The target was a DUF1508 domain-containing protein from Yersiniaceae.

Target sequence: MSLEIEKTSDASGRYRYAATCREADYQFEVTGQGATATEADADLRKNITEMAQRLDELMQMSKVSA

Starting minibinder sequence: SDERIKLKLHAEDIGLGIFQYLFYFISRRDEAEDDPDADEEEIKEIKAEVKSMISSMPDDVKKKMNKAIKKIKKRLKKFWKKLKKAA

Modelled complex:
């Protein structure tokens, strides 16, 4: 099991933050990008929230019988 | 094609395969709804496909999917907490 946040930047100054989880039964990666470290962090947090919202929607849809 | 959010389920269990496919279609729906050039009929077709797949799932497959969702959400909360500390 691995929970990691990888922070990188390229020569153009673009930042990429990646949150990676690896388990036996699943793995996921969520990334955020920005012109600054602060923007990449905020974008990653936004995308983590979006992933959670998609998962919640699937769970809600599976509980409702039409 | 949502490079920002990637989920891979180890498809040894057929229920997890369906979950992977549903997650893909939800991602496509969100992408299409943000696209000003998107065809409304295409969006309707994606929504209908998601509904059809969920209605065809046996209850035990739904339970397996929901169990996996809960595990993944716990990990997302841990990342959220780690980011607050790092900020």
């Amino acid at each position: 099991m691995s929970l990691e946040i990888e922070k990188t930047s390229d020569a153009s100054g673009r930042y990429r933050y990646a949150a990676t989880c690896r388990e036996a039964d699943y793995q996921f990666e969520v990334t955020g990008q920005g012109a600054t470290a602060t923007e990449a962090d905020a974008d990653l947090r936004k995308n983590i929230t979006e992933m959670a919202q998609r998962l919640d929607e699937l769970m809600q849809m599976s509980k409702v019988s039409a | 094609s949502d490079e920002r959010i990637k989920l891979k389920l180890h498809a040894e269990d057929i229920g997890l395969g369906i979950f992977q496919y549903l997650f893909y279609f939800i991602s496509r729906r969100d992408e299409a709804e943000d696209d000003p050039d998107a065809d409304e009929e295409e969006i309707k077709e994606i929504k209908a496909e998601v509904k059809s797949m969920i209605s065809s799932m046996p209850d035990d497959v739904k339970k397996k999917m929901n169990k996996a969702i809960k595990k993944i959400k716990k990990r997302l909360k841990k990342f959220w907490k780690k980011l607050k500390k790092a900020a």

All structures and binding outcomes here were computed predictions, not laboratory measurements.

## Trial 1: positions 23 and 30

The binder mutations p.Phe23Ser + p.Asp30Glu were predicted to be deleterious relative to the parent sequence, meaning the best design so far, which only an improvement replaced. In binder helix 1, Phe23 had covered target Met51, Arg54, Leu55 and Leu58, while Asp30 formed a salt bridge with Arg54. Neither replacement held a steady contact, and serine was probably too small and polar for this largely hydrophobic patch.

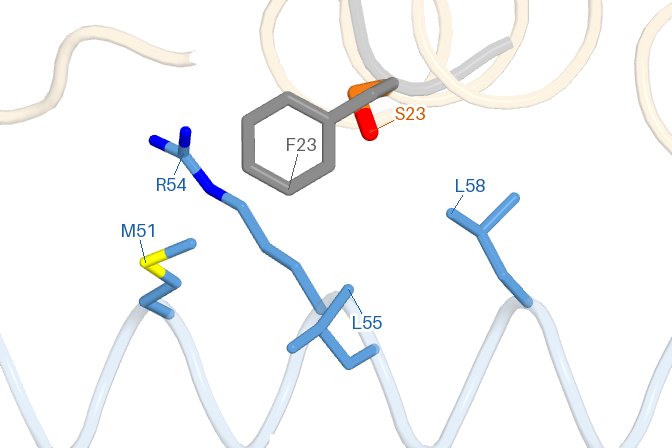
Mutation p.Phe23Ser (old side chain gray, new orange) beside target Met51, Arg54, Leu55 and Leu58 (blue). Dashes in these pictures mark polar contacts in a single prediction; some don't hold up in repeat predictions, and the text doesn't count them.

## Trial 2: positions 5 and 72

With p.Ile5Asp + p.Ile72Leu, the design was predicted to bind far worse. Ile5, on the binder's strand, had rested against target Asn47, Glu50 and Met51, whereas aspartate only grazed target Thr31. Leu72 in binder helix 3 kept its predecessor's partners, so the likelier cause was a negative charge introduced near target Glu50.

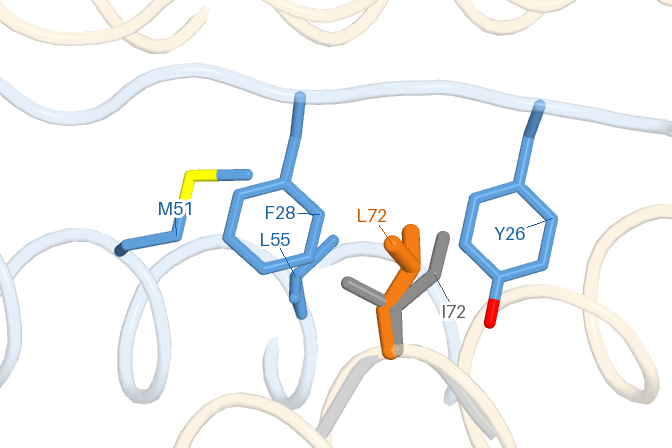
Mutation p.Ile72Leu with target Tyr26, Phe28 and Leu55.

## Trial 3: positions 73 and 83

The predicted effect of p.Lys73Pro + p.Leu83Ile, both in binder helix 3, was negative. Proline gave up the lysine's packing against target Leu55 and salt bridge to Asp56, and may have distorted the helix. Binder Ile83 still met target Leu44 and Arg45 but no longer reached target Ile5.

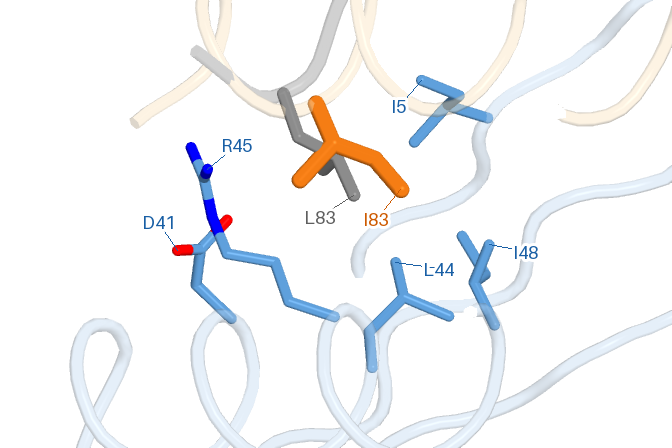
Mutation p.Leu83Ile near target Ile5, Leu44 and Arg45.

## Trial 4: positions 4 and 71

The pair p.Arg4Thr + p.Lys71His was predicted to be neutral and was not kept. Binder loop position 4 lost its bonds to target Thr31, Asn47 and Glu50, and position 71 its salt bridge to target Asp25. Binder Lys6 took over the backbone hydrogen bond to Thr31, suggesting that the strand compensated by shifting.

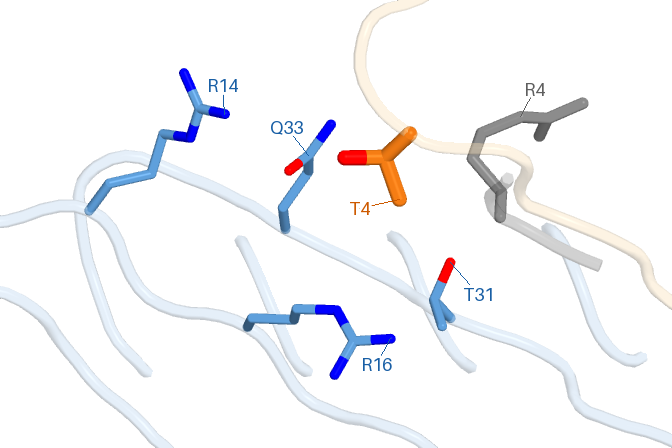
Mutation p.Arg4Thr near target Thr31 and Gln33, with the old binder overlaid on the new pose.

## Trial 5: positions 4 and 54

Predicted binding hardly changed with p.Arg4Tyr + p.Ile54Ser, and the parent sequence stayed. Tyrosine preserved the backbone hydrogen bond to target Thr31, and serine in binder helix 2 still touched target Met61. The arginine's salt bridge to target Glu50 again seemed dispensable.

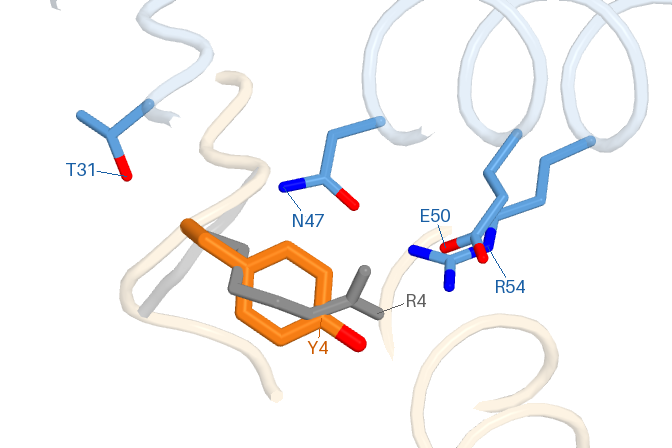
Mutation p.Arg4Tyr with target Thr31, Asn47 and Glu50.

## Trial 6: positions 30 and 76

Together, p.Asp30Met + p.Leu76Ile were predicted to be damaging. Methionine lay against target Arg54 but could not replace the salt bridge. In binder helix 3, Ile76 retained target Met51 and Ala52 while losing Phe28 and Ile48, perhaps because isoleucine branches closer to the backbone than leucine.

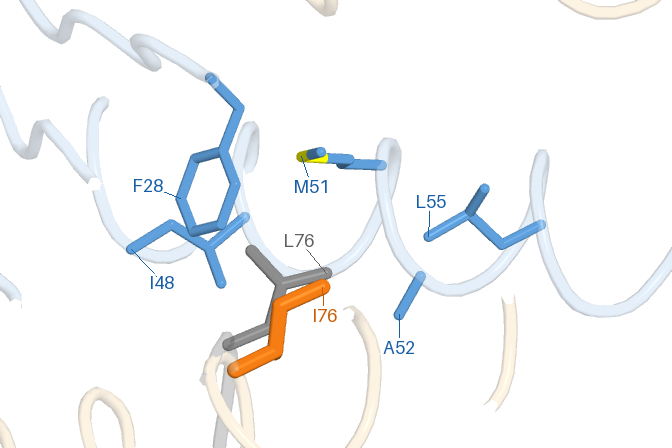
Mutation p.Leu76Ile among target Phe28, Ile48, Met51 and Ala52.

## Trial 7: positions 75 and 79

The mutations p.Arg75Pro + p.Phe79Leu were predicted to be beneficial, and both entered the parent sequence. In binder helix 3, Pro75 gave up a salt bridge to target Glu23 but nestled against Met1, Cys21, Tyr26 and Phe28. Binder Leu79 touched less of the target's strands than phenylalanine had, yet kept Leu3, Ile5, Ala19 and Phe28 there and added Ile48 on the target's helix. Compact nonpolar side chains may have fitted this surface better, although neither mutation was tested alone.

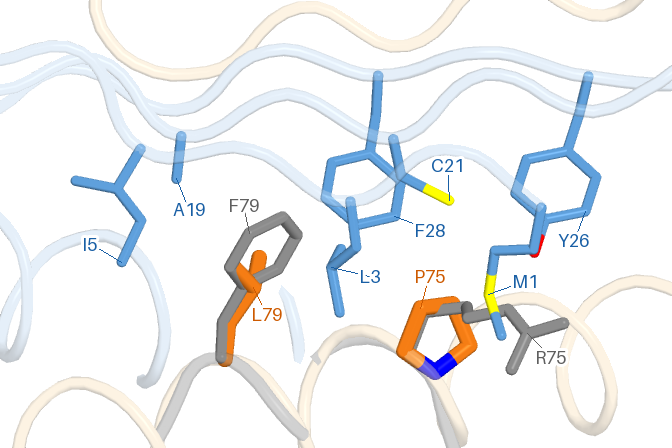
Mutations p.Arg75Pro + p.Phe79Leu with target Met1, Leu3, Ile5, Ala19, Cys21, Tyr26 and Phe28.

## Trial 8: positions 2 and 22

For p.Asp2Tyr + p.Leu22Tyr, the predicted effect was strongly negative. Binder loop position 2 lost its salt bridge to target Arg54. In helix 1, where leucine had touched only target Leu58, tyrosine also reached Arg54 and Met61. Binder Arg4 changed partners too, so the binder may have settled less favorably overall.

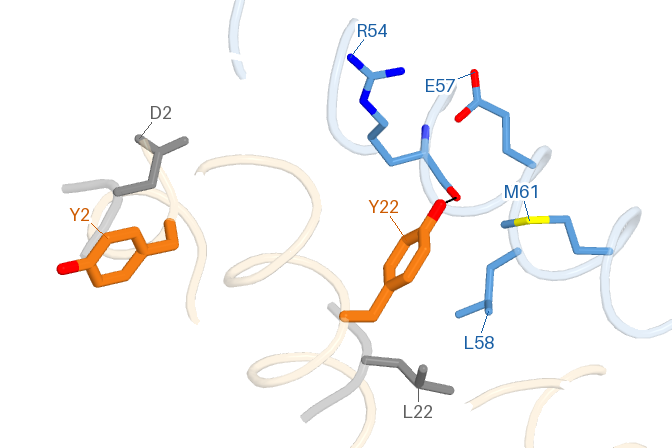
Mutations p.Asp2Tyr + p.Leu22Tyr with target Arg54, Leu58 and Met61, the old binder overlaid on the new pose.

## Trial 9: positions 5 and 83

The combination p.Ile5Arg + p.Leu83Val was predicted to be highly deleterious. Like aspartate earlier, arginine on the binder's strand abandoned target Asn47, Glu50 and Met51. Binder Val83 exchanged target Arg45 for Ile48 and remained packed. Position 5 thus appeared to disfavor either charge.

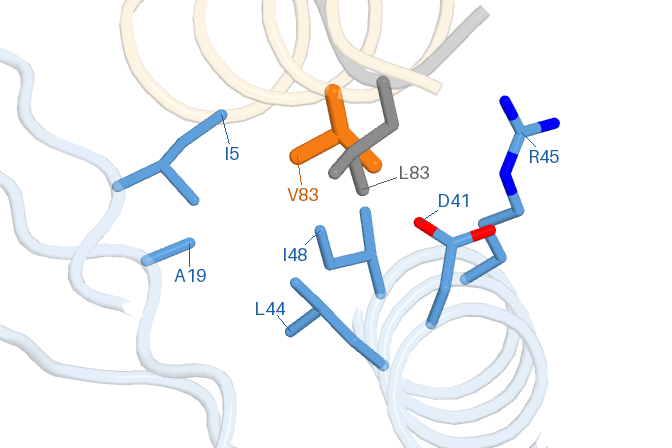
Mutation p.Leu83Val beside target Ile5, Leu44, Arg45 and Ile48.

## Trial 10: positions 23 and 30

A design carrying p.Phe23Met + p.Asp30Thr was predicted to bind worse. Binder Met23 kept target Arg54 but lost Met51 and Leu55, and Thr30 offered Arg54 a hydrogen bond in place of a salt bridge. Losing the ring, the charge or both could explain the result.

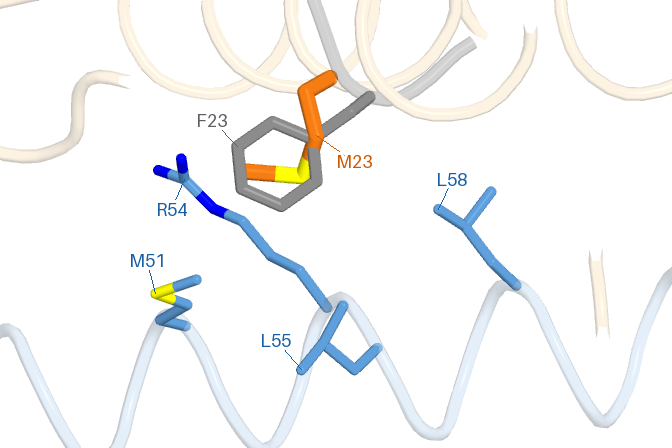
Mutation p.Phe23Met facing target Met51, Arg54, Leu55 and Leu58.

## Trial 11: positions 9 and 26

Introducing p.Leu9Lys + p.Ile26Trp had a negative predicted effect. Binder strand position 9 only brushed target Asp25 and Tyr26, before and after. In helix 1, tryptophan gained target Glu57 and Met61, but both it and binder Leu22 lost target Leu58, suggesting that its bulk disturbed local packing.

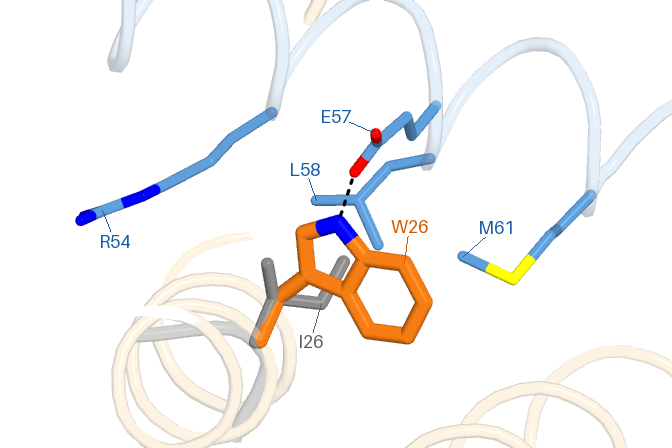
Mutation p.Ile26Trp with target Arg54, Glu57, Leu58 and Met61.

## Trial 12: positions 3 and 59

The pair p.Glu3Tyr + p.Asp59Phe was predicted to be tolerated, without displacing the parent sequence. Binder loop position 3 remained marginal beside target Thr31, and phenylalanine in helix 3 merely skimmed target Val64, against which aspartate had packed. Neither ring seemed to find much surface to cover.

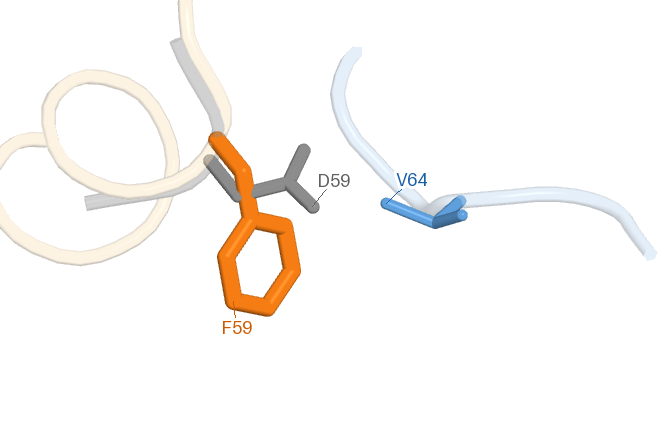
Mutation p.Asp59Phe near target Val64.

## Trial 13: positions 22 and 27

In binder helix 1, p.Leu22Tyr + p.Ser27Glu were predicted to be damaging. Tyrosine maintained the contact with target Leu58, but glutamate lost the serine's hydrogen bond to target Arg54 and formed no steady salt bridge despite its complementary charge. Either change could have been responsible, since tyrosine had also accompanied the decline in trial 8.

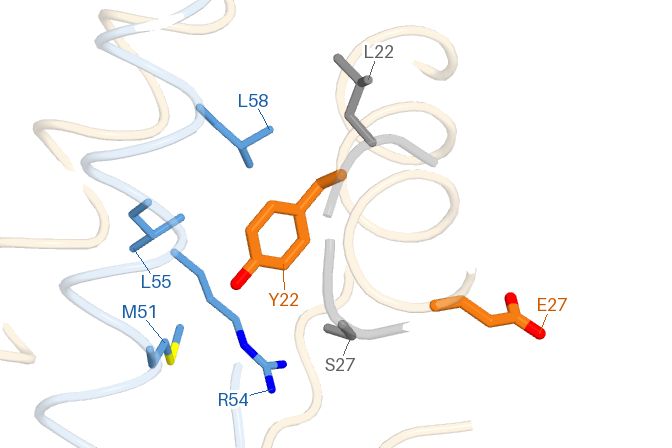
Mutations p.Leu22Tyr + p.Ser27Glu beside target Arg54 and Leu58.

## Trial 14: positions 23 and 76

Far worse binding was predicted for p.Phe23Leu + p.Leu76Phe. Binder Leu23 no longer reached target Leu55, while Phe76 lost target Ala52 and gained Val30, Ile48 and Leu55. The larger ring may have crowded the space between the target's strands and helix, though the contacts alone did not explain so large a drop.

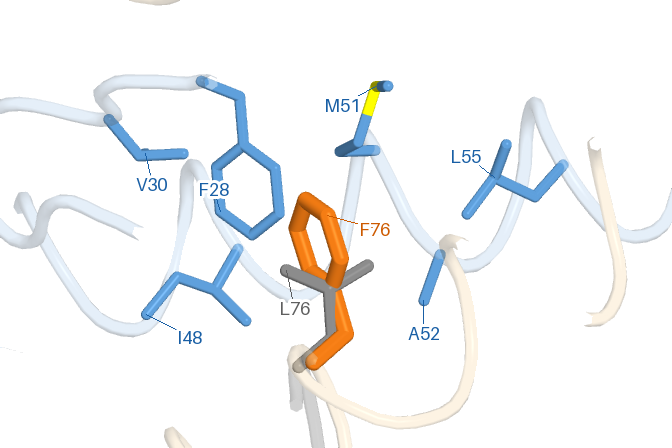
Mutation p.Leu76Phe among target Phe28, Val30, Ile48, Met51 and Leu55.

## Trial 15: positions 5 and 84

The predicted effect of p.Ile5Tyr + p.Lys84Tyr was negative. Binder Tyr5 held target Glu50 and Met51 but traded Asn47 for Val30, and Tyr84 in helix 3 made fuller contact with target Arg45. Binder Arg4 also lost its hydrogen bond to Asn47, so the neighboring ring may have unsettled the strand.

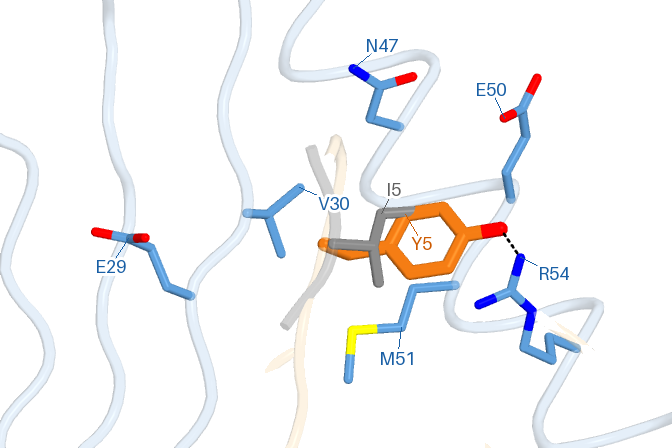
Mutation p.Ile5Tyr with target Val30, Asn47, Glu50 and Met51.

## Trial 16: positions 12 and 80

The combination p.Glu12Leu + p.Trp80Leu was predicted to be advantageous and was carried into the parent sequence. In binder helix 3, Leu80 kept the tryptophan's contact with target Arg45 and added Ile48, plausibly a snugger hydrophobic fit. Binder loop position 12 had no lasting target contact in either form, although an indirect contribution could not be excluded.

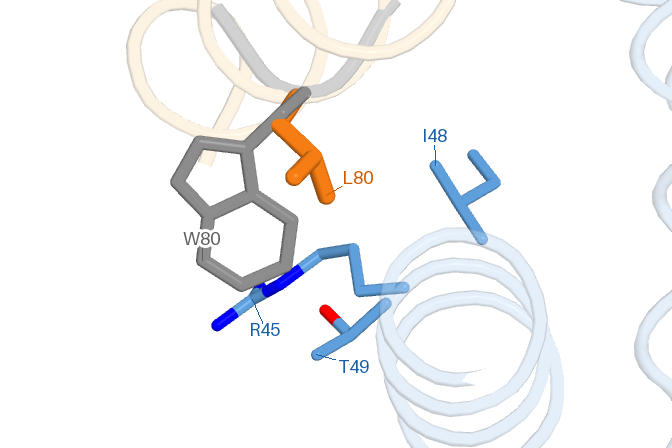
Mutation p.Trp80Leu beside target Arg45, Ile48 and Thr49.

## Trial 17: positions 4 and 9

Together, p.Arg4Leu + p.Leu9Gln were predicted to be severely damaging. Neither new residue held the target steadily, and position 4 lost its backbone hydrogen bond to target Thr31. Binder Asp2 also released target Arg54, and binder Ile5 left target Glu50 and Met51. Since other replacements of the arginine had been tolerated, a broader loosening of this segment seemed a likelier cause than the lost charge.

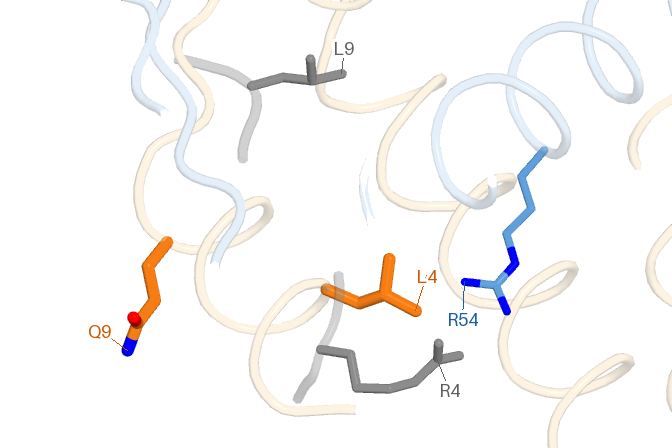
Mutations p.Arg4Leu + p.Leu9Gln with target Arg54, the old binder overlaid on the new pose.

## Trial 18: positions 7 and 23

With p.Leu7Phe + p.Phe23Met, the design was predicted to bind worse. Binder strand position 7 moved from target Met51 to Tyr26 and Phe28, while binder Met23 kept target Arg54, Leu55 and Leu58 but also lost Met51. Poorer coverage of that target methionine probably contributed.

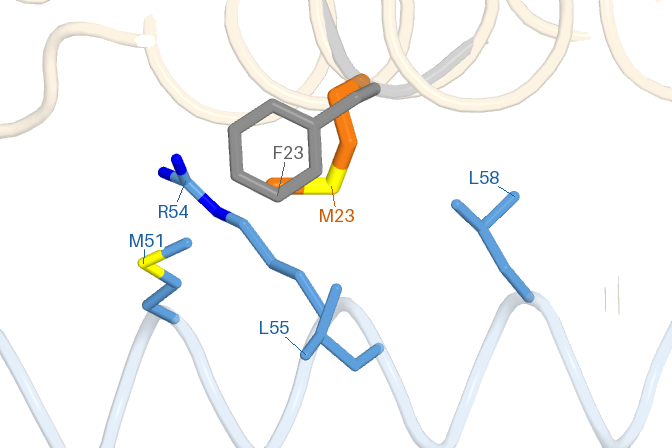
Mutation p.Phe23Met near target Met51, Arg54, Leu55 and Leu58.

## Trial 19: positions 59 and 70

The mutations p.Asp59Asn + p.Lys70Leu, both in binder helix 3, were predicted to be neutral and were not retained. Position 59 still only grazed target Val64. Leucine lay against target Met59 as lysine had, suggesting that this contact needed no charge.

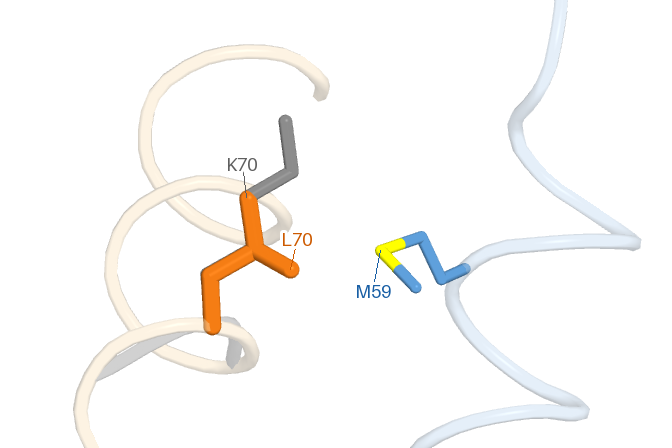
Mutation p.Lys70Leu beside target Met59.

## What the predictions favored

The best design came from trial 16 and carried p.Glu12Leu + p.Arg75Pro + p.Phe79Leu + p.Trp80Leu. It was predicted to bind better than the starting design, with a confidently modelled interface.

Final sequence: SDERIKLKLHALDIGLGIFQYLFYFISRRDEAEDDPDADEEEIKEIKAEVKSMISSMPDDVKKKMNKAIKKIKKPLKKLLKKLKKAA

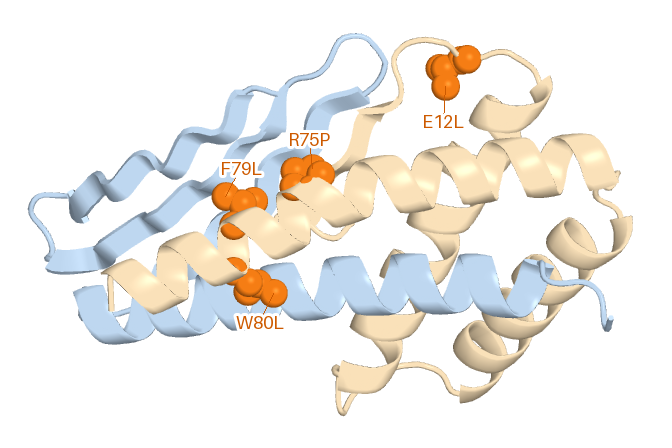
The final complex, with the target pale blue, the binder pale orange and the mutated side chains as orange spheres.

The predictions favored compact nonpolar side chains where binder helix 3 met the target around Phe28 and Ile48: Pro75 with leucines at 76, 79, 80 and 83. In binder helix 1, they favored Phe23, flanked by aliphatic Leu22 and Ile26, over target Met51, Leu55 and Leu58, with short polar Ser27 and acidic Asp30 engaging target Arg54. The binder's strand did best with Ile5 and Leu7 against target Met51 and its backbone paired with the target's strand.

Because mutations came in pairs, these preferences remained inferences. Binder positions 3, 59 and 70 appeared permissive. The changes to avoid were charge or tyrosine at 5, replacement of the ring at 23, bulky aromatics at 22, 26 or 76, and proline at 73.